The starting design is an 88-residue minibinder that lays its first helix across a largely nonpolar patch on a bacterial primase C-terminal 2 domain-containing protein. An acidic N-terminal loop runs along the target beside it, and the binder's C-terminal end also touches down. All structures and effects on binding here come from computation, and none has been tested experimentally.

Target: MGKYGEVAVKAARYINECGDPRSAWEKASCEVFERGSSSQKKGCPKNAFLGLYGGKGKNATYAQAALAYLKANPNQNITADELWAIIMAGVHKAHNHQMDVVLSLYKEGLI

Starting design: GDDDDDDDEEFSDDETAAMLAFIQMRILELQMAEIDPEGRSSEESRKRYERLMAEYGELMAKILSSKLFKEGMSFEELEAKFEKRLSN

Structure prediction before any mutation:
């Protein structure tokens, strides 16, 4: 499990005590990364996470599409990069940990 | 974007649903293209192709019911819009 997958799993488990997904991500990301670092503040994985809990935007849509794909294809042993390539469907765009978030939550049964 | 960490919530609910359906339709197009044309006559391949086609039709219906489409944007214009968003 990569660092952003670890953040996602922690954040999902913090949602109830923090009261909202954004505060939960802040808490979890500050536990895994140094507060204020570029890694802690990285928006792509954060917005993918928020998209699974009601958020909107590009990264939210990628996360939602990925979850839909995983539910429709449940017996796949798939990497984050492979899932990203599927979601992009031929578009050249660098993966920036969005699928680490989705896969880690899915494998933990949290989504 | 690779580093568009400022991904604002500028999408409407209708735009979000349409973009999601568009991505899913592209995935299904690739999956259907991968089905062996010579094996399409086999019962297993035919059944899988039919399931994918049915799913594709449901997603198309979501696009055709979208506010963007009903306001007069052609399907080609919707494709261009969403492809641009994916590329950015």
């Amino acid at each position: 499990m990569g660092k952003y997958g670890e953040v996602a799993v922690k954040a999902a488990r913090y949602i109830n005590e923090c009261g909202d997904p954004r505060s939960a991500w802040e808490k979890a990301s500050c536990e895994v990364f140094e507060r204020g670092s570029s890694s802690q503040k990285k928006g792509c994985p954060k917005n993918a996470f928020l998209g699974l809990y009601g958020g909107k935007g590009k990264n939210a849509t990628y996360a939602q599409a990925a979850l839909a794909y995983l539910k429709a294809n449940p017996n796949q042993n798939i990497t984050a990069d492979e899932l990203w390539a599927i979601i992009m469907a031929g578009v050249h765009k660098a993966h920036n940990h969005q699928m680490d978030v989705v896969l880690s939550l899915y494998k933990e049964g949290l989504i | 974007g690779d580093d568009d960490d400022d991904d604002d919530e500028e999408f409407s609910d209708d735009e979000t649903a349409a973009m999601l359906a568009f991505i899913q339709m592209r995935i299904l197009e690739l999956q259907m293209a991968e089905i062996d044309p010579e094996g399409r006559s086999s019962e297993e391949s035919r059944k899988r192709y039919e399931r994918l086609m049915a799913e594709y039709g449901e997603l198309m219906a979501k696009i055709l019911s979208s506010k963007l489409f009903k306001e007069g944007m052609s399907f080609e214009e919707l494709e261009a819009k969403f492809e641009k968003r994916l590329s950015n």

On helix 1, binder M19, L20, I23, I27 and L30 cover a stretch that includes target T61, A65, Y69, I87 and A89. Binder F11 rests on target G57 and K58, D13 pairs with target K56, and L86 sits against target Y62 and V91. Each variant is built on the best design so far, called the reference. Changes always refer to the binder.

Problem: What do D7F and D13E in the N-terminal region do, together with Q24W in helix 1?

Solution: Predicted affinity stays about the same. F7 gives up the aspartate's contact with target N47, E13 keeps the salt bridge to target K56, and W24 spreads over target A68, Y69 and A72. Binder M19, I27 and L86 each lose some packing, so gains and losses may cancel.

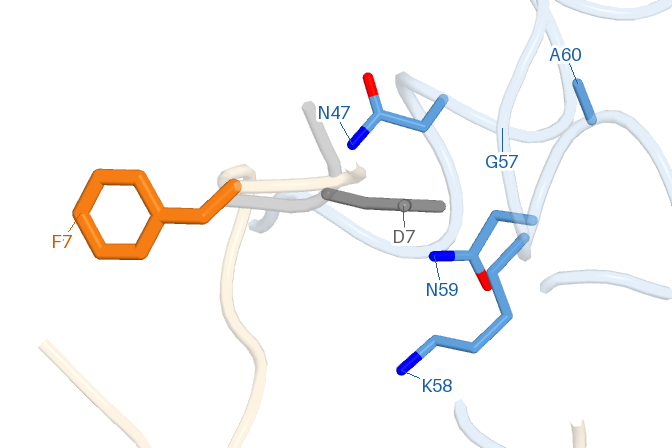
D7F near target N47 and G57 to A60, with the old side chain gray, the new one orange and target residues blue. Dashes in these pictures mark polar contacts in a single prediction; the text goes by what most predictions agree on, which may be fewer bonds.

Problem: How does the binder fare with F11L in the loop and L20M in helix 1?

Solution: It is predicted to bind worse. M20 adds target T61 to the leucine's contacts with Q64 and A65, but L11 reaches only target G57, where the phenylalanine also covered K58. Losing the broad ring is a plausible cause, though neither change is tried alone.

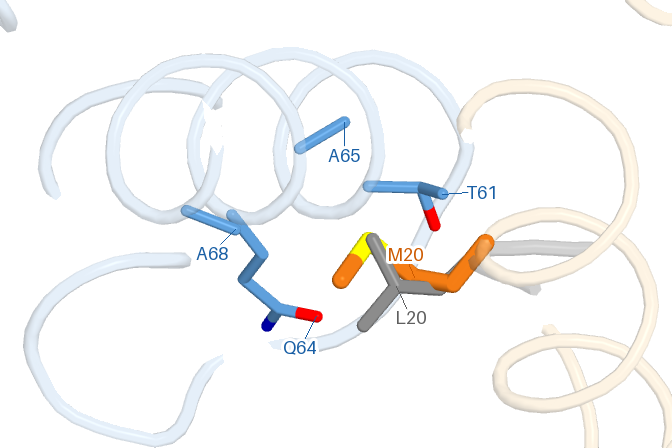
L20M beside target T61, Q64, A65 and A68.

Problem: What comes of D5E, which lengthens an acidic side chain in the loop?

Solution: The change is expected to enhance affinity, and this variant becomes the reference. D5 only grazed the target, whereas E5 lies against target K41 and forms a salt bridge with it. The extra methylene seems to provide the reach. Its neighbors engage too: binder D4, D7 and D8 gain polar contacts with target G43, R22 and N47, respectively.

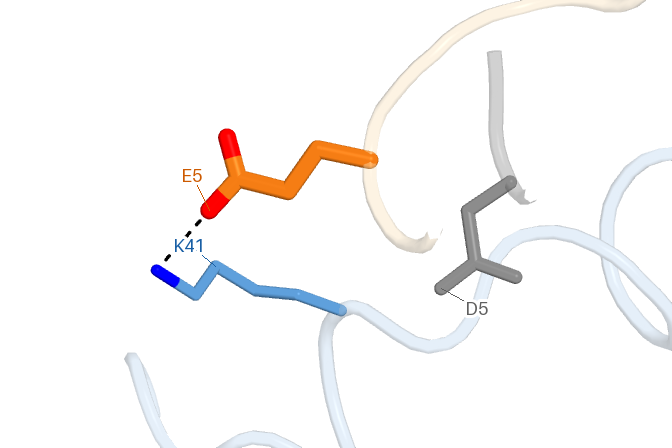
D5E and target K41, with the old binder laid onto the new pose.

Problem: What happens with L86F in helix 4?

Solution: Predicted binding is far worse. F86 touches target Y62 and V91 just as leucine did, while binder N88 loses a backbone hydrogen bond to target K93. A rigid ring may displace the C-terminus, but the contacts hardly account for so large a drop.

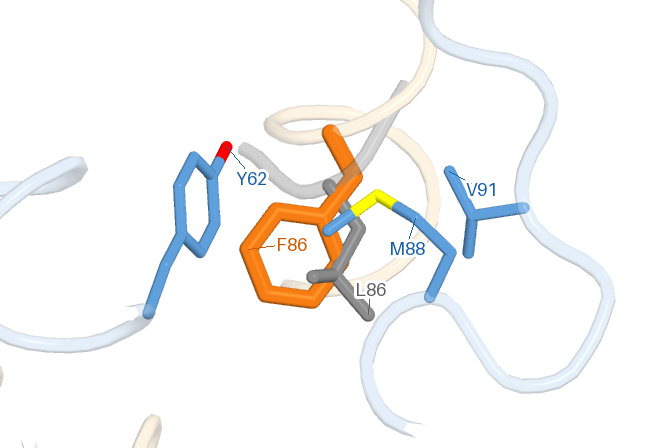
L86F among target Y62, M88 and V91.

Problem: Does adding a hydroxyl to the loop's aromatic ring, with F11Y, matter?

Solution: No real shift in affinity is expected. Y11 covers target G57 and K58 as F11 does, suggesting that the ring does the work and the hydroxyl adds little. The reference keeps F11.

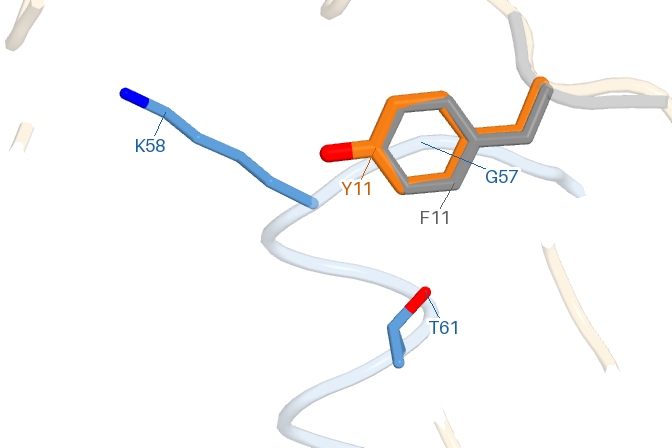
F11Y beside target G57, K58 and T61.

Problem: What about F11W in the loop, I27N in helix 1 and S87D in helix 4?

Solution: This combination is expected to reduce affinity sharply. The binder cannot be placed reliably, so its new contacts are unknown. Tryptophan may be too bulky over target G57 and K58, and asparagine puts a polar group where I27 met target Y69, I86 and I87. Binder S87 only brushed target V91. The blame cannot be assigned to any one change.

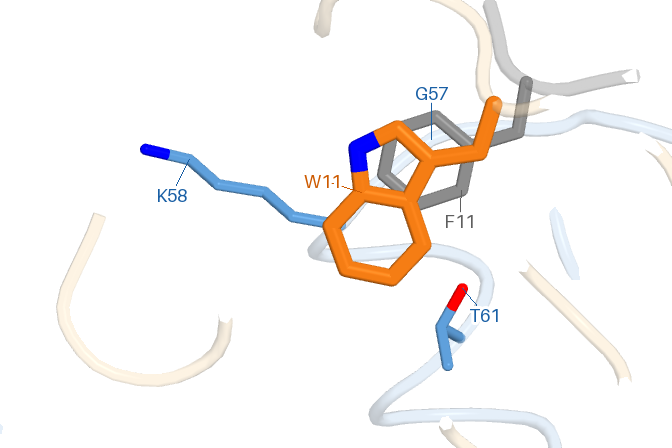
F11W with target G57, K58 and T61.

Problem: How do D13M and L30E, both in helix 1, affect binding?

Solution: The variant is predicted to bind worse. M13 still touches target K56 but has no charge to pair with it, and E30 leaves the nonpolar contact that leucine made with target A89. Binder D7 also loses its salt bridges to target R22 and K46. Both changes plausibly mismatch their surroundings.

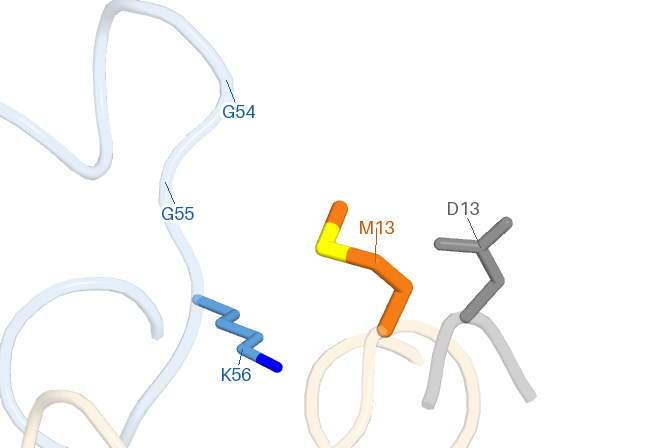
D13M near target G54, G55 and K56.

Problem: What follows from I23V and I27P in helix 1, plus R85E in helix 4?

Solution: Expected affinity is essentially unchanged, and the reference stands. V23 keeps the contact with target A65, and P27 keeps those with target Y69, I86 and I87. Proline usually strains a helix, but its ring at least preserves nonpolar character. Position 85 loses a backbone hydrogen bond to target Y62, and binder L86 picks one up, perhaps compensating.

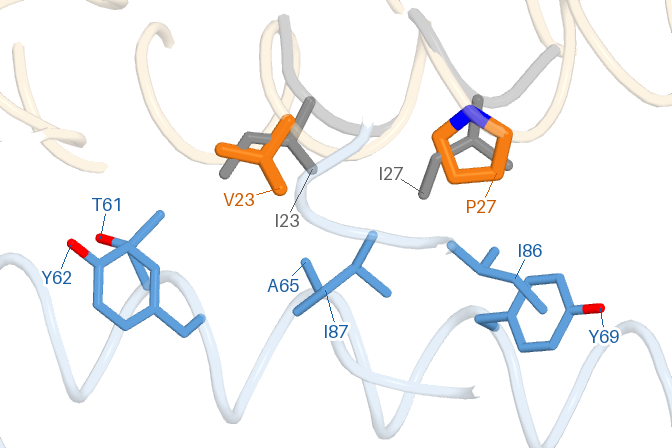
I27P and I23V against target T61, Y62, A65, Y69, I86 and I87.

Problem: What is the effect of Q24L in helix 1?

Solution: The binder is predicted to bind about as well as before. Glutamine scarcely reached target A68, while leucine sits on both A65 and A68. The nonpolar match is sensible but brings no clear benefit here, and the reference keeps Q24.

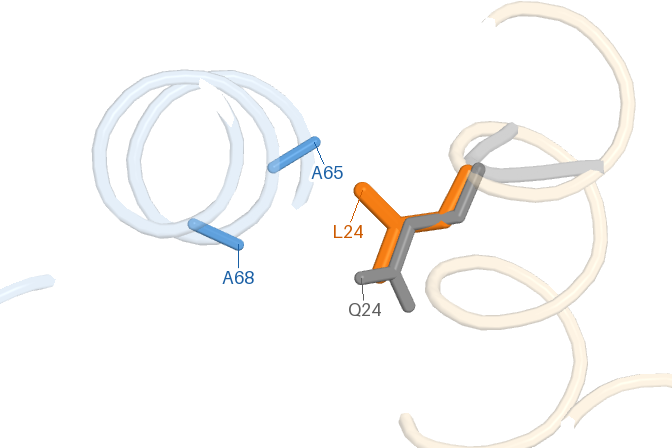
Q24L beside target A65 and A68.

Problem: What if the loop trades acids for neutral residues through D7S, D8L and E10Q?

Solution: A large loss of affinity is predicted, with no dependable bound arrangement. In the reference, binder D7 pairs with target R22 and K46, D8 hydrogen-bonds to target N47 and N59, and E10 leans on target K56. Removing these acids together probably weakens the loop's hold on a positively charged surface.

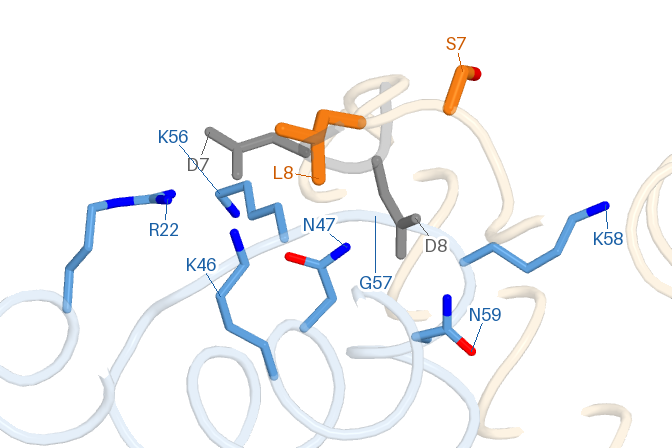
D8L and D7S near target R22, K46, N47 and K56 to N59.

Problem: How does the loop respond to the longer acid of D8E?

Solution: The change is expected to reduce affinity. E8 still hydrogen-bonds to target N47 and N59, but its packing moves from N47 toward K58. Binder E5 and E10 no longer pack against target K41 and K56. The added length appears to push the loop out of its fit.

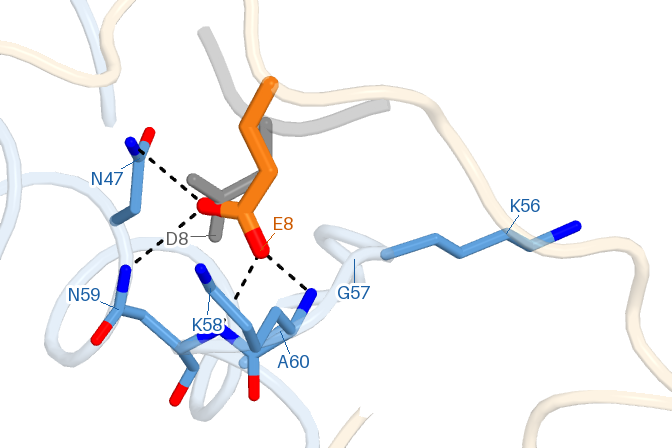
D8E with target N47 and K56 to A60.

Problem: What results from D2N in the loop, E55R in helix 2 and L86M in helix 4?

Solution: This variant is predicted to bind better, and all three changes enter the reference. M86 retains target Y62 and V91 and also reaches M88, while binder I23 gains contact with Y62. Flexible methionine may settle where phenylalanine could not. Positions 2 and 55 have no stable contact before or after, but they alter the net charge, so M86 cannot take sole credit.

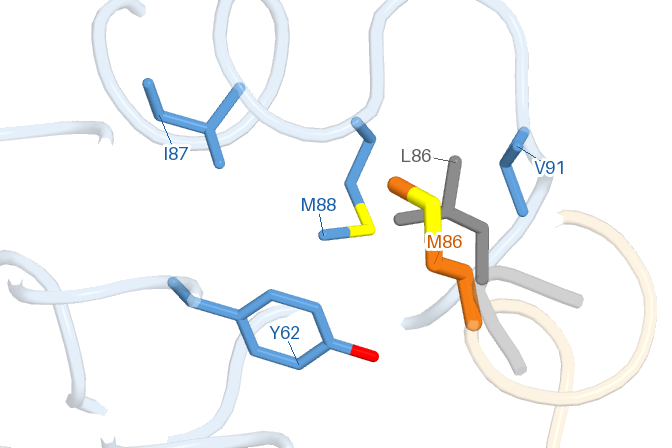
L86M among target Y62, I87, M88 and V91.

Problem: What does D8E do when paired with R26K in helix 1?

Solution: Together they are expected to reduce affinity greatly. E8 now turns to target R22, abandoning N47 and N59, and binder E5 loses its salt bridge to target K41. K26 fails to keep arginine's hydrogen bond to the backbone of target A89. D8E was unfavorable alone in the previous reference, and lysine's shorter reach may add to the cost.

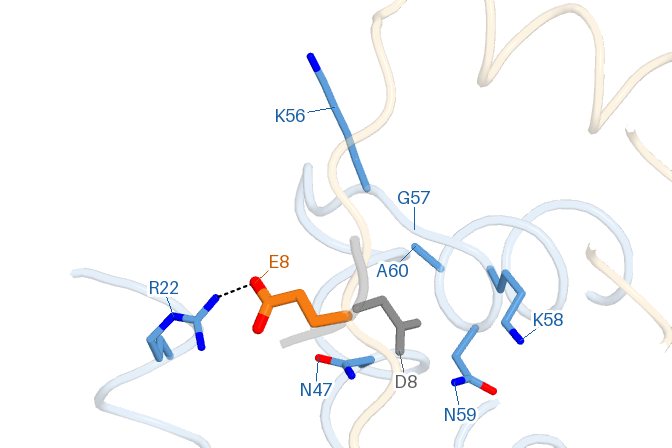
D8E with target R22, N47 and K56 to A60.

Problem: How does Q31V, farther along helix 1, turn out?

Solution: Binding is predicted to be worse. Glutamine hydrogen-bonds to target N73, which the short, nonpolar valine cannot do. Binder I23, I27 and L30 also lose contact with target Y62, I87 and A89, respectively, so Q31 may help seat the whole helix.

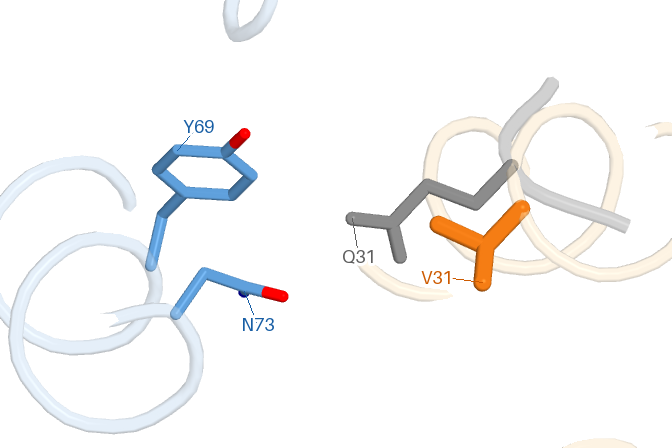
Q31V near target Y69 and N73.

Problem: What does shortening a loop acid with E9D do?

Solution: Predicted affinity falls steeply. E9 only skimmed target K56 to K58, and D9 actually packs against G57. However, binder E5 loses its salt bridge to target K41, D8 its hydrogen bond to target N47, and E10 its contact with target K56. Position 9 seems to matter through the shape of the loop.

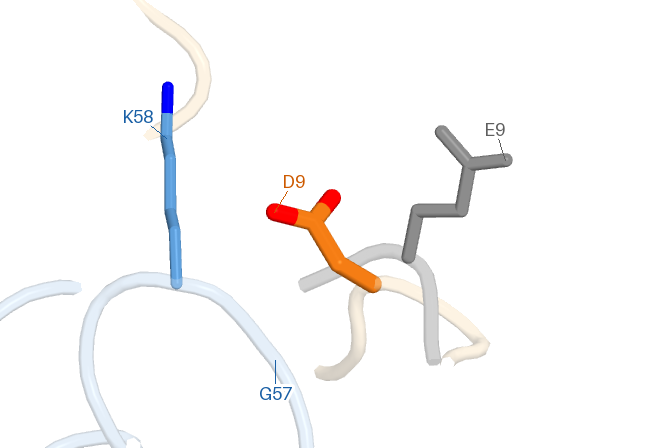
E9D beside target G57 and K58.

Problem: What happens when D4L puts a nonpolar residue near the N-terminus?

Solution: It is expected to leave affinity much as it was. The backbone hydrogen bond from position 4 to target G43 disappears, while binder D3 comes to rest on target C44. This part of the loop seems adaptable. The reference keeps D4.

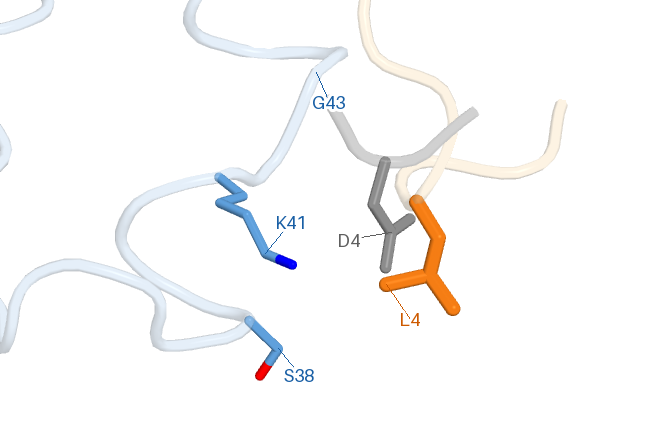
D4L near target S38, K41 and G43.

Problem: What do Q24L and E29A do together in helix 1?

Solution: The pair is expected to enhance affinity, and both are kept. L24 again covers target A65 and A68, where glutamine made only glancing contact. Position 29 has no lasting target contact with either side chain, though alanine favors a helix and removes a charge. Q24L alone was neutral in an earlier reference, so the gain may come from E29A, the pairing or the changed background. Contacts do not settle it.

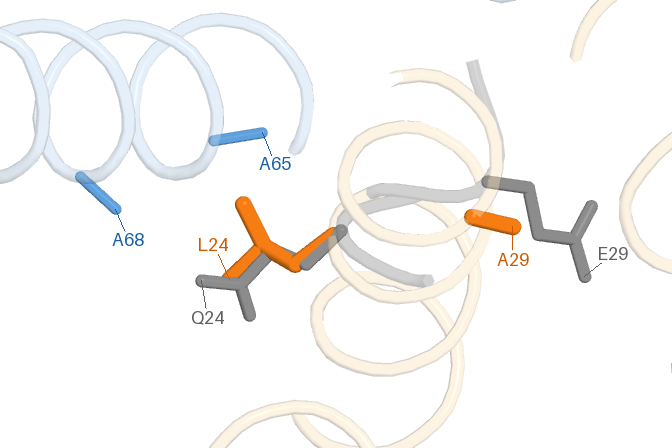
Q24L and E29A, with target A65 and A68.

This last variant is the best overall. It carries D2N, D5E, Q24L, E29A, E55R and L86M, has a confidently modeled interface, and is predicted to bind far better than the starting design.

Final design: GNDDEDDDEEFSDDETAAMLAFILMRILALQMAEIDPEGRSSEESRKRYERLMARYGELMAKILSSKLFKEGMSFEELEAKFEKRMSN

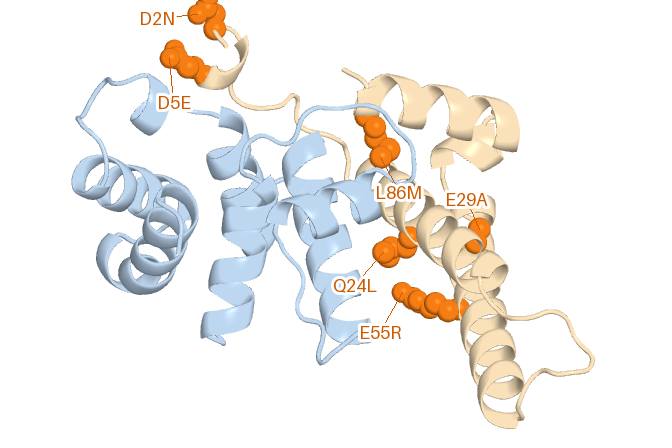
The final complex, with the target pale blue, the binder pale orange and side chains that differ from the start as orange spheres.

For this target, the predictions favor an acidic loop with carefully matched side-chain lengths. That means glutamate at binder position 5 for target K41, aspartate at 7 for target R22 and K46, aspartate at 8 for target N47 and N59, and glutamate at 9. Phenylalanine or tyrosine suits position 11, and an acid at 13 pairs with target K56.

Along helix 1, they favor nonpolar residues at 19, 20, 23, 24, 27 and 30 over the target's T61, A65, A68, Y69, I87 and A89, with R26 and Q31 supplying hydrogen bonds. At 86, the best design puts methionine against target Y62, M88 and V91.

The predictions argue against neutralizing positions 7, 8 and 10 together, lengthening D8, shortening E9, placing valine at 31 or putting phenylalanine at 86. Polar residues at 27 or 30 are also suspect, although they appear only in combination with other changes.